Designing a minibinder for PTS lactose/cellobiose transporter subunit IIA

The target is PTS lactose/cellobiose transporter subunit IIA from Enterobacterales.

Target sequence: MDKAESIIMELLVNAGTARSLLLAALQRAREGNRHEAEHALAEAQRYIQCAHAMQTELIARDEGSGQFPVNLITVHAQDHLMNAMMLQDLAAHLLELYTRQPVMPPHSSPTSS

Starting binder: MKNYTPEMRKAYDFLINFLREYVGDDFSEEEKEEIAEEGVELMARKILRAILEAGERGLLTPEEVEELARQYQ

Predicted starting complex, target first:
Amino acid sequence: MDKAESIIMELLVNAGTARSLLLAALQRAREGNRHEAEHALAEAQRYIQCAHAMQTELIARDEGSGQFPVNLITVHAQDHLMNAMMLQDLAAHLLELYTRQPVMPPHSSPTSS
Amino acid sequence: MKNYTPEMRKAYDFLINFLREYVGDDFSEEEKEEIAEEGVELMARKILRAILEAGERGLLTPEEVEELARQYQ
């Protein structure tokens, strides 16, 4: 397996792991377990940072060869990384909304966020 | 919201479908749409910042920076 394929696989594994942790964080937020939800978000962040580092390494390894077209990087790796990053931000946002109490969201009466 | 680029529309569809599946009736459809729109705008801002940082670090040429940035405006 060449180095570029190995890096792509590691990127995808890290992004997938982050996604699983973000789904767990959402479940904990719905249950009112804010501290555990924030912990899962922080764990997911580490995997997203690893995946982002792998994407950066792919770009650097391609610089002089011309054998890794930009679309290879954008089609396979960027879609999964972007989805994980969006889901991280969404889960953090949902956590904040769930902590405002759900019966009827209290008329935007949150203190400073 | 109809001003989305293809990449931003793809992001919106991902977020709205996720919300419909995982938060269900906890929020109204209008609230889910607003949450998804806020998520797209935040994603676009973060990606633009990352593109600019990659350009400053020499990982992207100035031309690549401009081309990629256009996809999130």

All structures and outcomes here are computed predictions rather than measurements, and real binding may differ.

Q: Are the binder substitutions F14V, F18H and I47V bad news for binding?

A: Yes, predicted binding falls far below that of the parent, the best design so far. In the parent's first helix, Phe14 rests on target Asn83 and Met86, and Phe18 on target Leu23, Leu26, Leu87 and Leu90. Its Ile47, in the second helix, meets target Met82. The mutant cannot be placed reliably, perhaps because smaller or more polar side chains cover this greasy surface poorly.

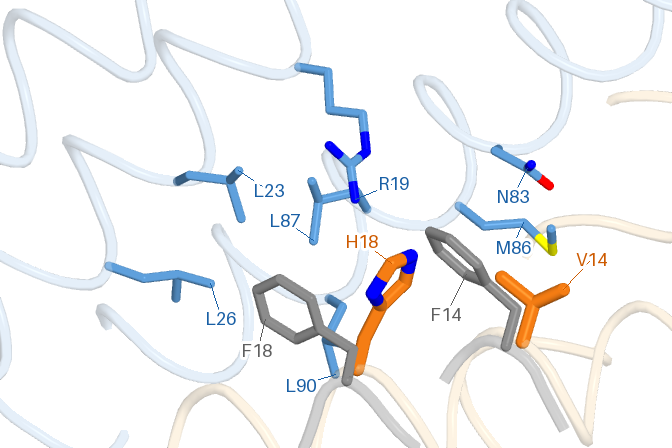
F18H and F14V, with old side chains in gray, new ones in orange, and target residues including Leu23, Met86 and Leu90 in blue. The close-ups each come from a single predicted structure, whose polar contacts are dashed; the discussion ignores those that don't recur across predictions.

Q: Do L19K and D26P improve binding to the target?

A: No, they are predicted to make it much worse, and the binding position becomes uncertain. Binder Leu19 lies against target Leu90 and Leu94, an unlikely home for a charge. Binder Asp26, in a loop, forms a salt bridge with target Arg30 and a hydrogen bond with target Tyr98, neither of which a proline side chain can supply.

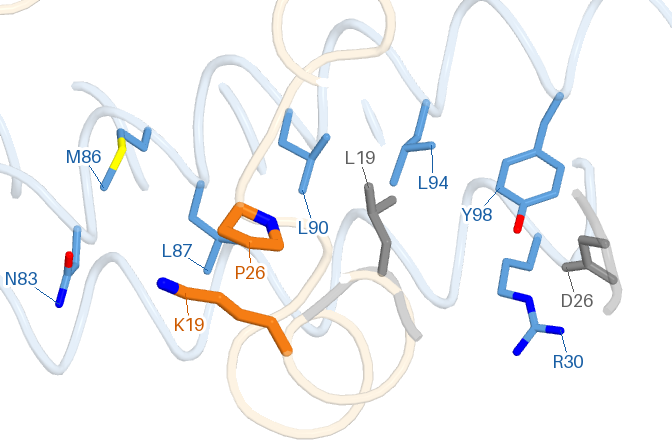
L19K and D26P beside target Arg30, Leu90, Leu94 and Tyr98.

Q: What is the expected outcome of S28P, E38K and M43F relative to the parent?

A: Binding is likely much impaired, with no dependable complex. In the parent, Ser28 makes no lasting target contact, Glu38 grazes target His93 and Met43 sits on target Met86. Loop stiffening, charge reversal or added bulk could each be responsible.

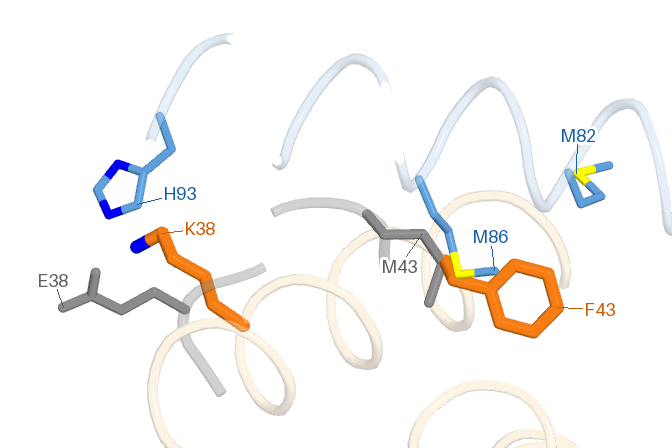
M43F and E38K near target Met82, Met86 and His93.

Q: How does a mutant with V23Y and I35Y compare with the parent?

A: It probably underperforms by a wide margin. Binder Val23 contacts target Leu26, while binder Ile35 skims the target surface from Leu90 to Leu97. Two bulky tyrosines may crowd these sites, though the mutant's placement is too uncertain to tell.

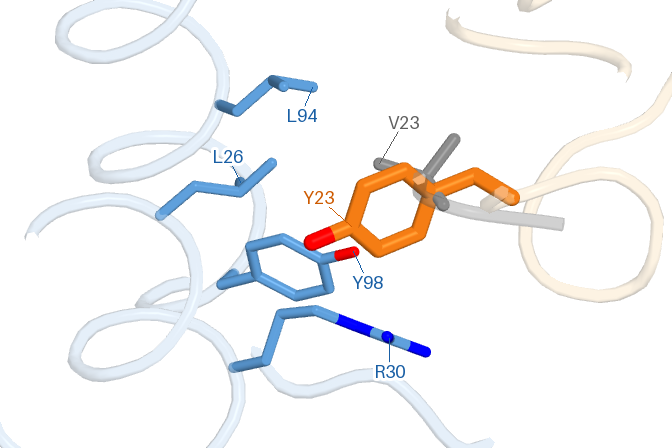
V23Y with target Leu26, Arg30, Leu94 and Tyr98.

Q: Do I35R and L42Y spell trouble for binding?

A: Yes, modelled binding suffers greatly, and no trustworthy arrangement emerges. In the binder's second helix, Ile35 lies near target leucines and Leu42 leans on target Asp89. A charge at the first site or a large ring at the second may fit poorly.

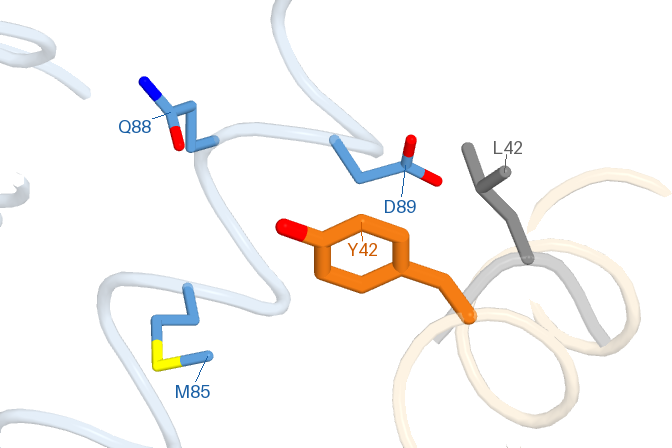
L42Y near target Met85, Gln88 and Asp89.

Q: Does combining K10Q, L19I and L42F improve binding?

A: No, predicted binding is far weaker, without a reliable docking position. Glutamine lacks the charge that pairs binder Lys10 with target Asp79. Isoleucine branches closer to the backbone than leucine and may fit target Leu90 and Leu94 less well, while phenylalanine adds bulk by target Asp89.

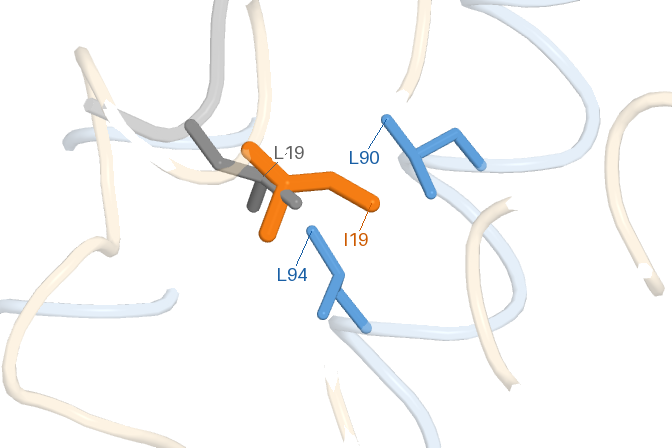
L19I beside target Leu90 and Leu94.

Q: What outcome is expected from K10N, A11W and F14L?

A: Binding is likely severely impaired, and the complex is poorly defined. The charge facing target Asp79 again disappears. Binder Ala11 and Phe14 both touch target Met86, so enlarging one and shrinking the other plausibly upsets their shared fit.

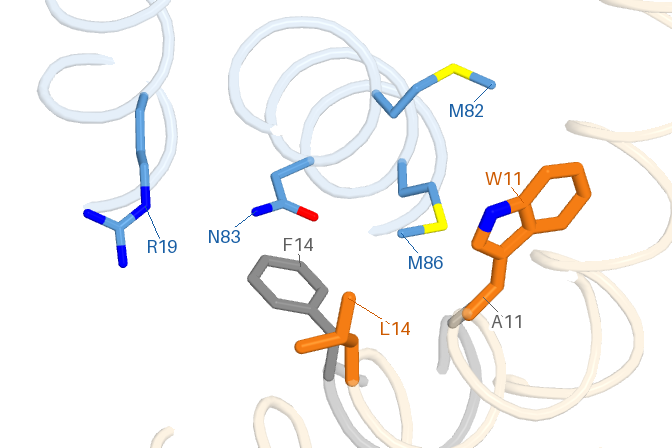
F14L and A11W with target Arg19, Met82, Asn83 and Met86.

Q: How do K10R, G39E and I47W affect the binder?

A: The mutant probably outperforms the parent, and it becomes the new parent. Where glycine made no steady contact, binder Glu39 reaches target Asp89 and Leu90 and hydrogen bonds to target His93. Binder Trp47 keeps target Met82 and adds Met85. These gains may outweigh the like charges of binder Glu39 and target Asp89, along with two losses: binder Arg10 does not pair with target Asp79, and binder Tyr22 loses its backbone hydrogen bond to target Arg30.

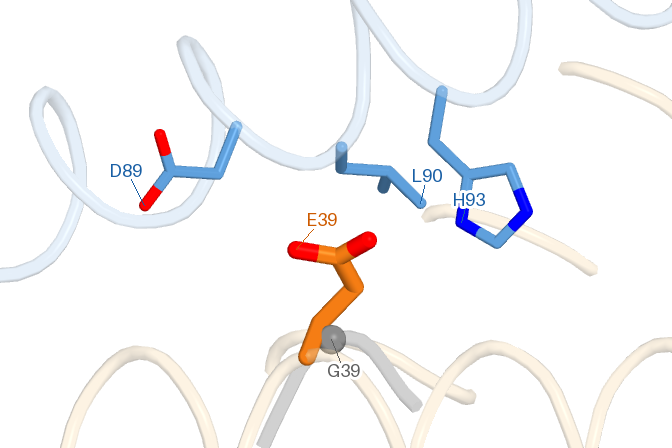
G39E with target Asp89, Leu90 and His93.

Q: Are F14K, L15Y and E34A bad news for binding?

A: Yes, predicted binding drops steeply. Binder Lys14 hydrogen bonds to target Asn83 but loses the ring's contact with target Leu87. Binder Tyr15 keeps leucine's partners, target Met86 and Leu90, and position 34 makes no steady contact either way. Binder Tyr22 regains its backbone bond, but packing on target Met86 and Asp89 thins elsewhere, suggesting that the added hydrogen bonds cannot repay a looser fit.

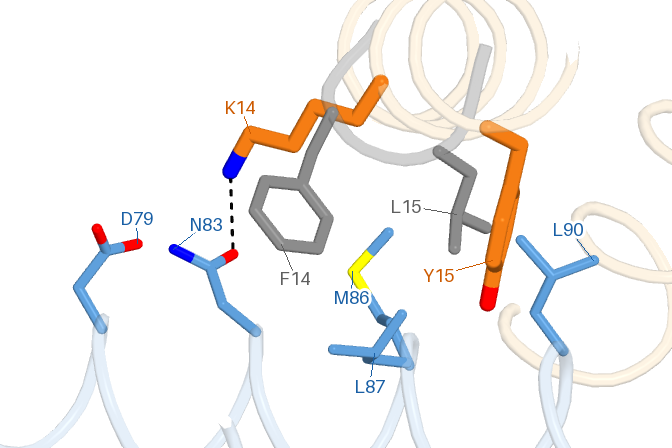
F14K and L15Y near target Asn83, Met86, Leu87 and Leu90.

Q: Do Y22H and M43F improve binding to the target?

A: Yes, predicted binding improves, and both are carried forward. Binder His22 touches target Leu23 as tyrosine did. Binder Phe43 spans target Met82 and Met86, where methionine reached only the latter. Aromatic rings pack well against methionine, which may explain the gain, though neither substitution is tested alone. The earlier setback involving M43F may reflect its companions or its different parent.

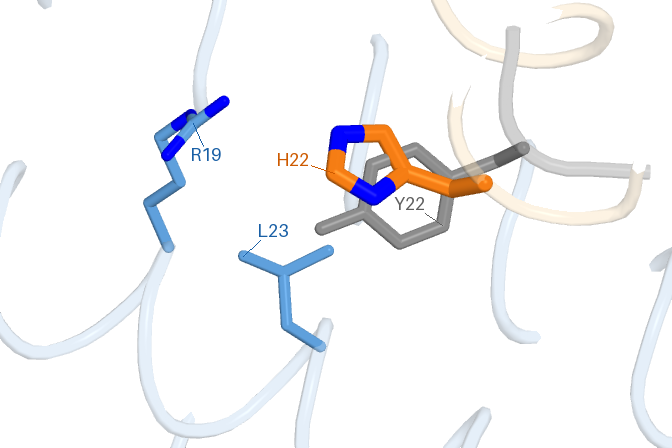
Y22H beside target Arg19 and Leu23.

Q: What is the expected result of F14D, L15P and E64F?

A: Binding is likely far poorer, with no convincing placement. Aspartate puts a charge where binder Phe14 covered target Met86 and Leu87. Proline may distort the first helix where binder Leu15 met target Met86 and Leu90. Binder Glu64, in the third helix, had no steady target partner.

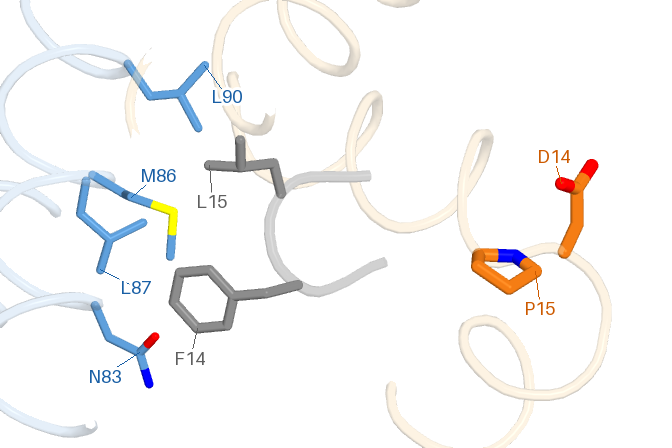
F14D and L15P with target Asn83, Met86, Leu87 and Leu90.

Q: How does the mutant with F14Q, H22D and D26V measure up?

A: It probably falls far short of the parent, and its position is unresolved. Polar side chains replace the binder rings facing target Met86 and Leu23, while valine cannot reproduce the bonds from binder Asp26 to target Arg30 and Tyr98. Each site seems to receive mismatched chemistry.

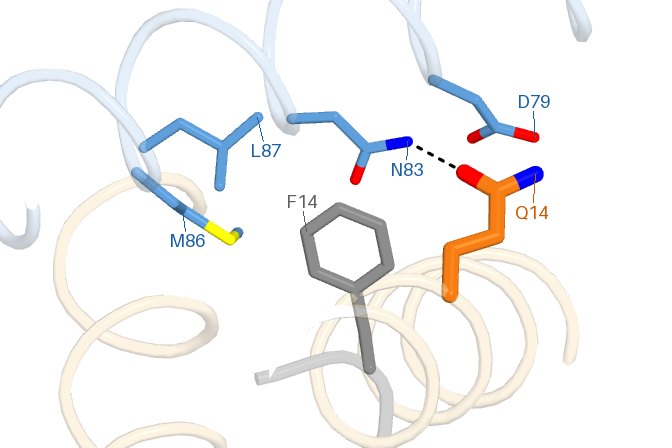
F14Q near target Asp79, Asn83, Met86 and Leu87.

Q: Do F14L and K46E hurt binding?

A: Yes, computed binding suffers badly. Binder Leu14 retains target Asn83 and Leu87 but loses Met86. At binder position 46, a salt bridge with target Asp89 gives way to neighboring negative charges, which presumably repel. Binder Leu42 also loses contact with that aspartate.

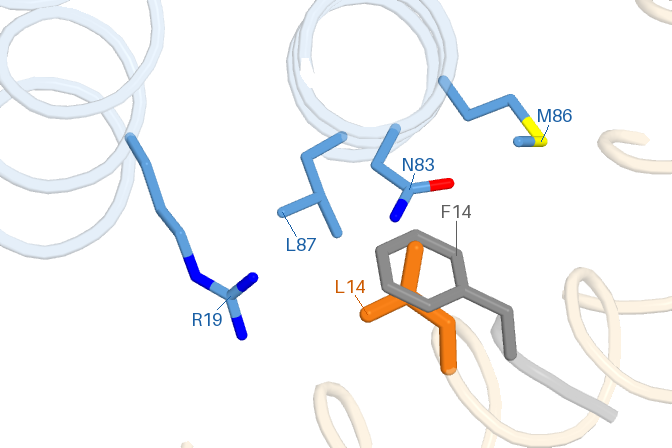
F14L with target Arg19, Asn83, Met86 and Leu87.

Q: Do F14Y, A36S and K46R strengthen binding?

A: No, predicted binding is much worse, and no reliable complex appears. A hydroxyl on binder Phe14 may be hard to accommodate, or arginine may pair with target Asp89 less neatly than lysine. Binder Ala36 had no steady target contact. The contacts do not settle why such mild changes cost so much.

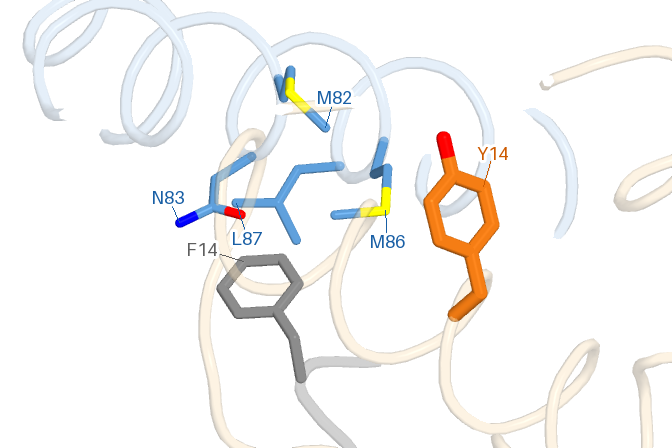
F14Y near target Met82, Asn83, Met86 and Leu87.

Q: What binding outcome is expected for L19F and H22K?

A: It is likely greatly impaired. Binder Phe19 still meets target Leu90 and Leu94, and binder Lys22 still meets target Leu23. However, binder Ile35 and Glu39 lose their packing against target Leu97 and His93 respectively, while binder Leu59 picks up target Ala60. The larger ring may nudge the second helix aside, or the lysine may be unwelcome near target Arg19.

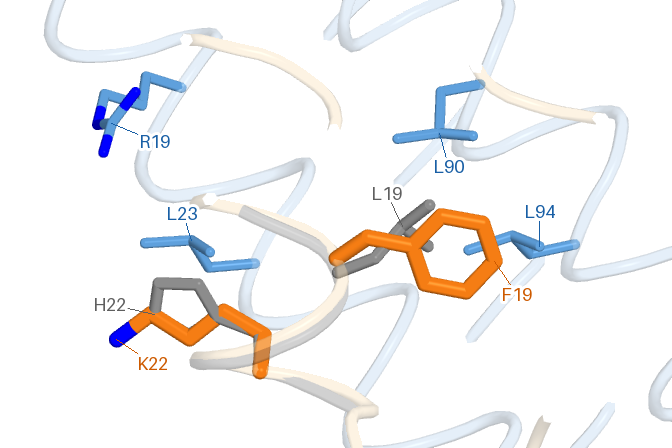
L19F and H22K with target Arg19, Leu23, Leu90 and Leu94.

Q: How do the loop substitutions F27S and L59E affect the binder?

A: The mutant probably underperforms the parent badly and cannot be docked with confidence. Binder Phe27 covers target Leu94, Leu97 and Tyr98, whereas binder Leu59 only brushes target Ile59. Trading the ring for a small polar serine is therefore the likelier cause.

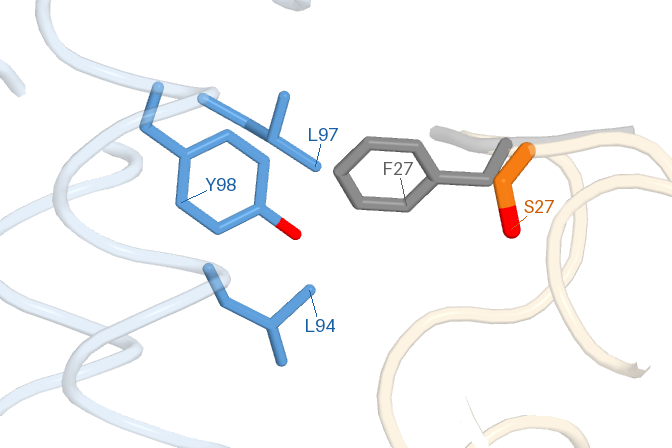
F27S beside target Leu94, Leu97 and Tyr98.

Q: Are M8K and A50S bad news for binding?

A: No, good news: predicted binding rises, and this mutant becomes the parent. The positions lie in the binder's first and second helices, and neither has a steady target contact before or after. The contacts do not explain the gain.

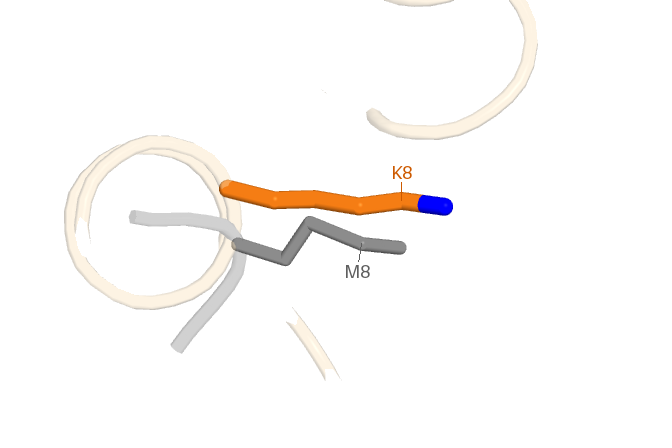
M8K, with no target residue close enough to be drawn.

Q: Do L19A and E39D improve binding to the target?

A: No, modelled binding is far worse, and the binder shifts position. Its Ala19 loses target Leu90 and Leu94, and its Asp39 loses glutamate's contacts, including the hydrogen bond to target His93. Both side chains keep their general character but get shorter, suggesting that reach matters.

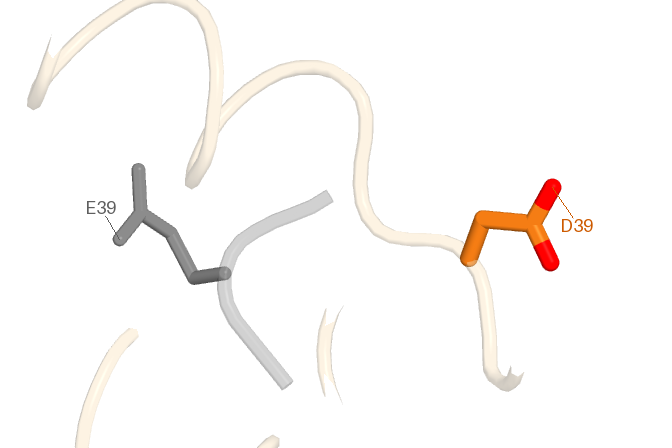
E39D, with no target residue near enough to be shown.

Q: What is the expected effect of F27V and Y72L?

A: Binding is likely much weaker, with the binder displaced. Its Val27 loses target Leu94, Leu97 and Tyr98, its Leu72 loses target Met82, and packing on target His93 recedes. Binder Arg10 gains a salt bridge with target Asp79 and binder Trp47 reaches target Met85, but these apparently cannot replace the missing rings.

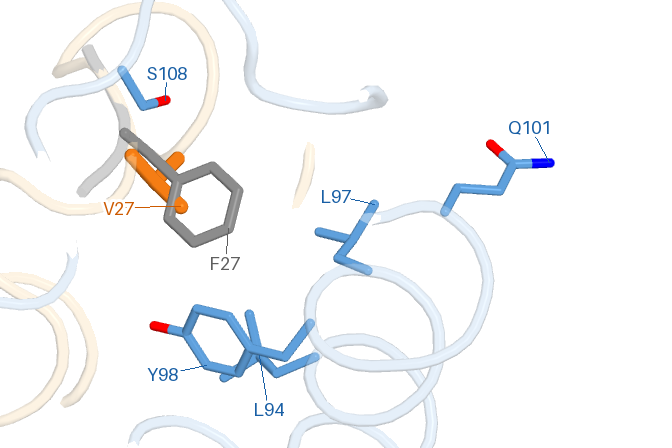
F27V with target Leu94, Leu97, Tyr98 and Gln101.

The best design carries M8K, K10R, Y22H, G39E, M43F, I47W and A50S, and is predicted to bind far better than the start.

Final binder: MKNYTPEKRRAYDFLINFLREHVGDDFSEEEKEEIAEEEVELFARKWLRSILEAGERGLLTPEEVEELARQYQ

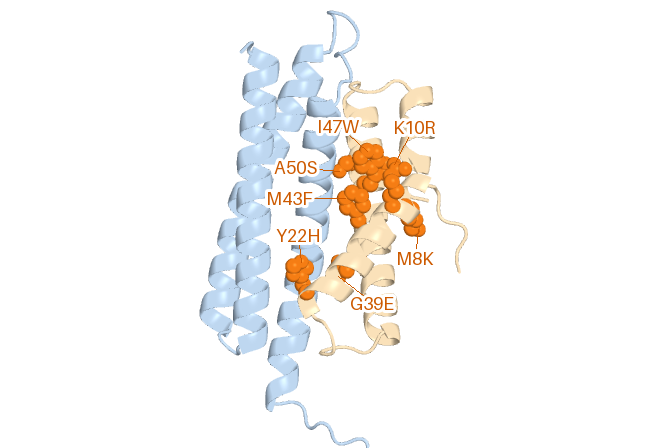
The final complex, with the target pale blue, the binder pale orange and side chains that differ from the start as orange spheres.

The predictions favor close hydrophobic coverage of this target's helices. Binder Ala11, Phe14, Leu15, Phe18 and Leu19 cover target Met86 and the neighboring leucines, and binder Phe27 covers target Leu94, Leu97 and Tyr98. The binder's aromatic Phe43, Trp47 and Tyr72 gather around target Met82. The favored polar pairings join binder Asp26 to target Arg30 and Tyr98, binder Glu39 to target His93, and binder Lys46 to target Asp89. The backbone of binder His22 also bonds to target Arg30.

Because every mutant combines substitutions, advice on single positions remains an inference. The predictions favor keeping phenylalanine at binder positions 14 and 27 and leucine at 19, since every mutant that replaces one fares far worse. They argue against charges in the hydrophobic center, proline in the first helix, a shorter side chain at 39 and a negative charge at 46.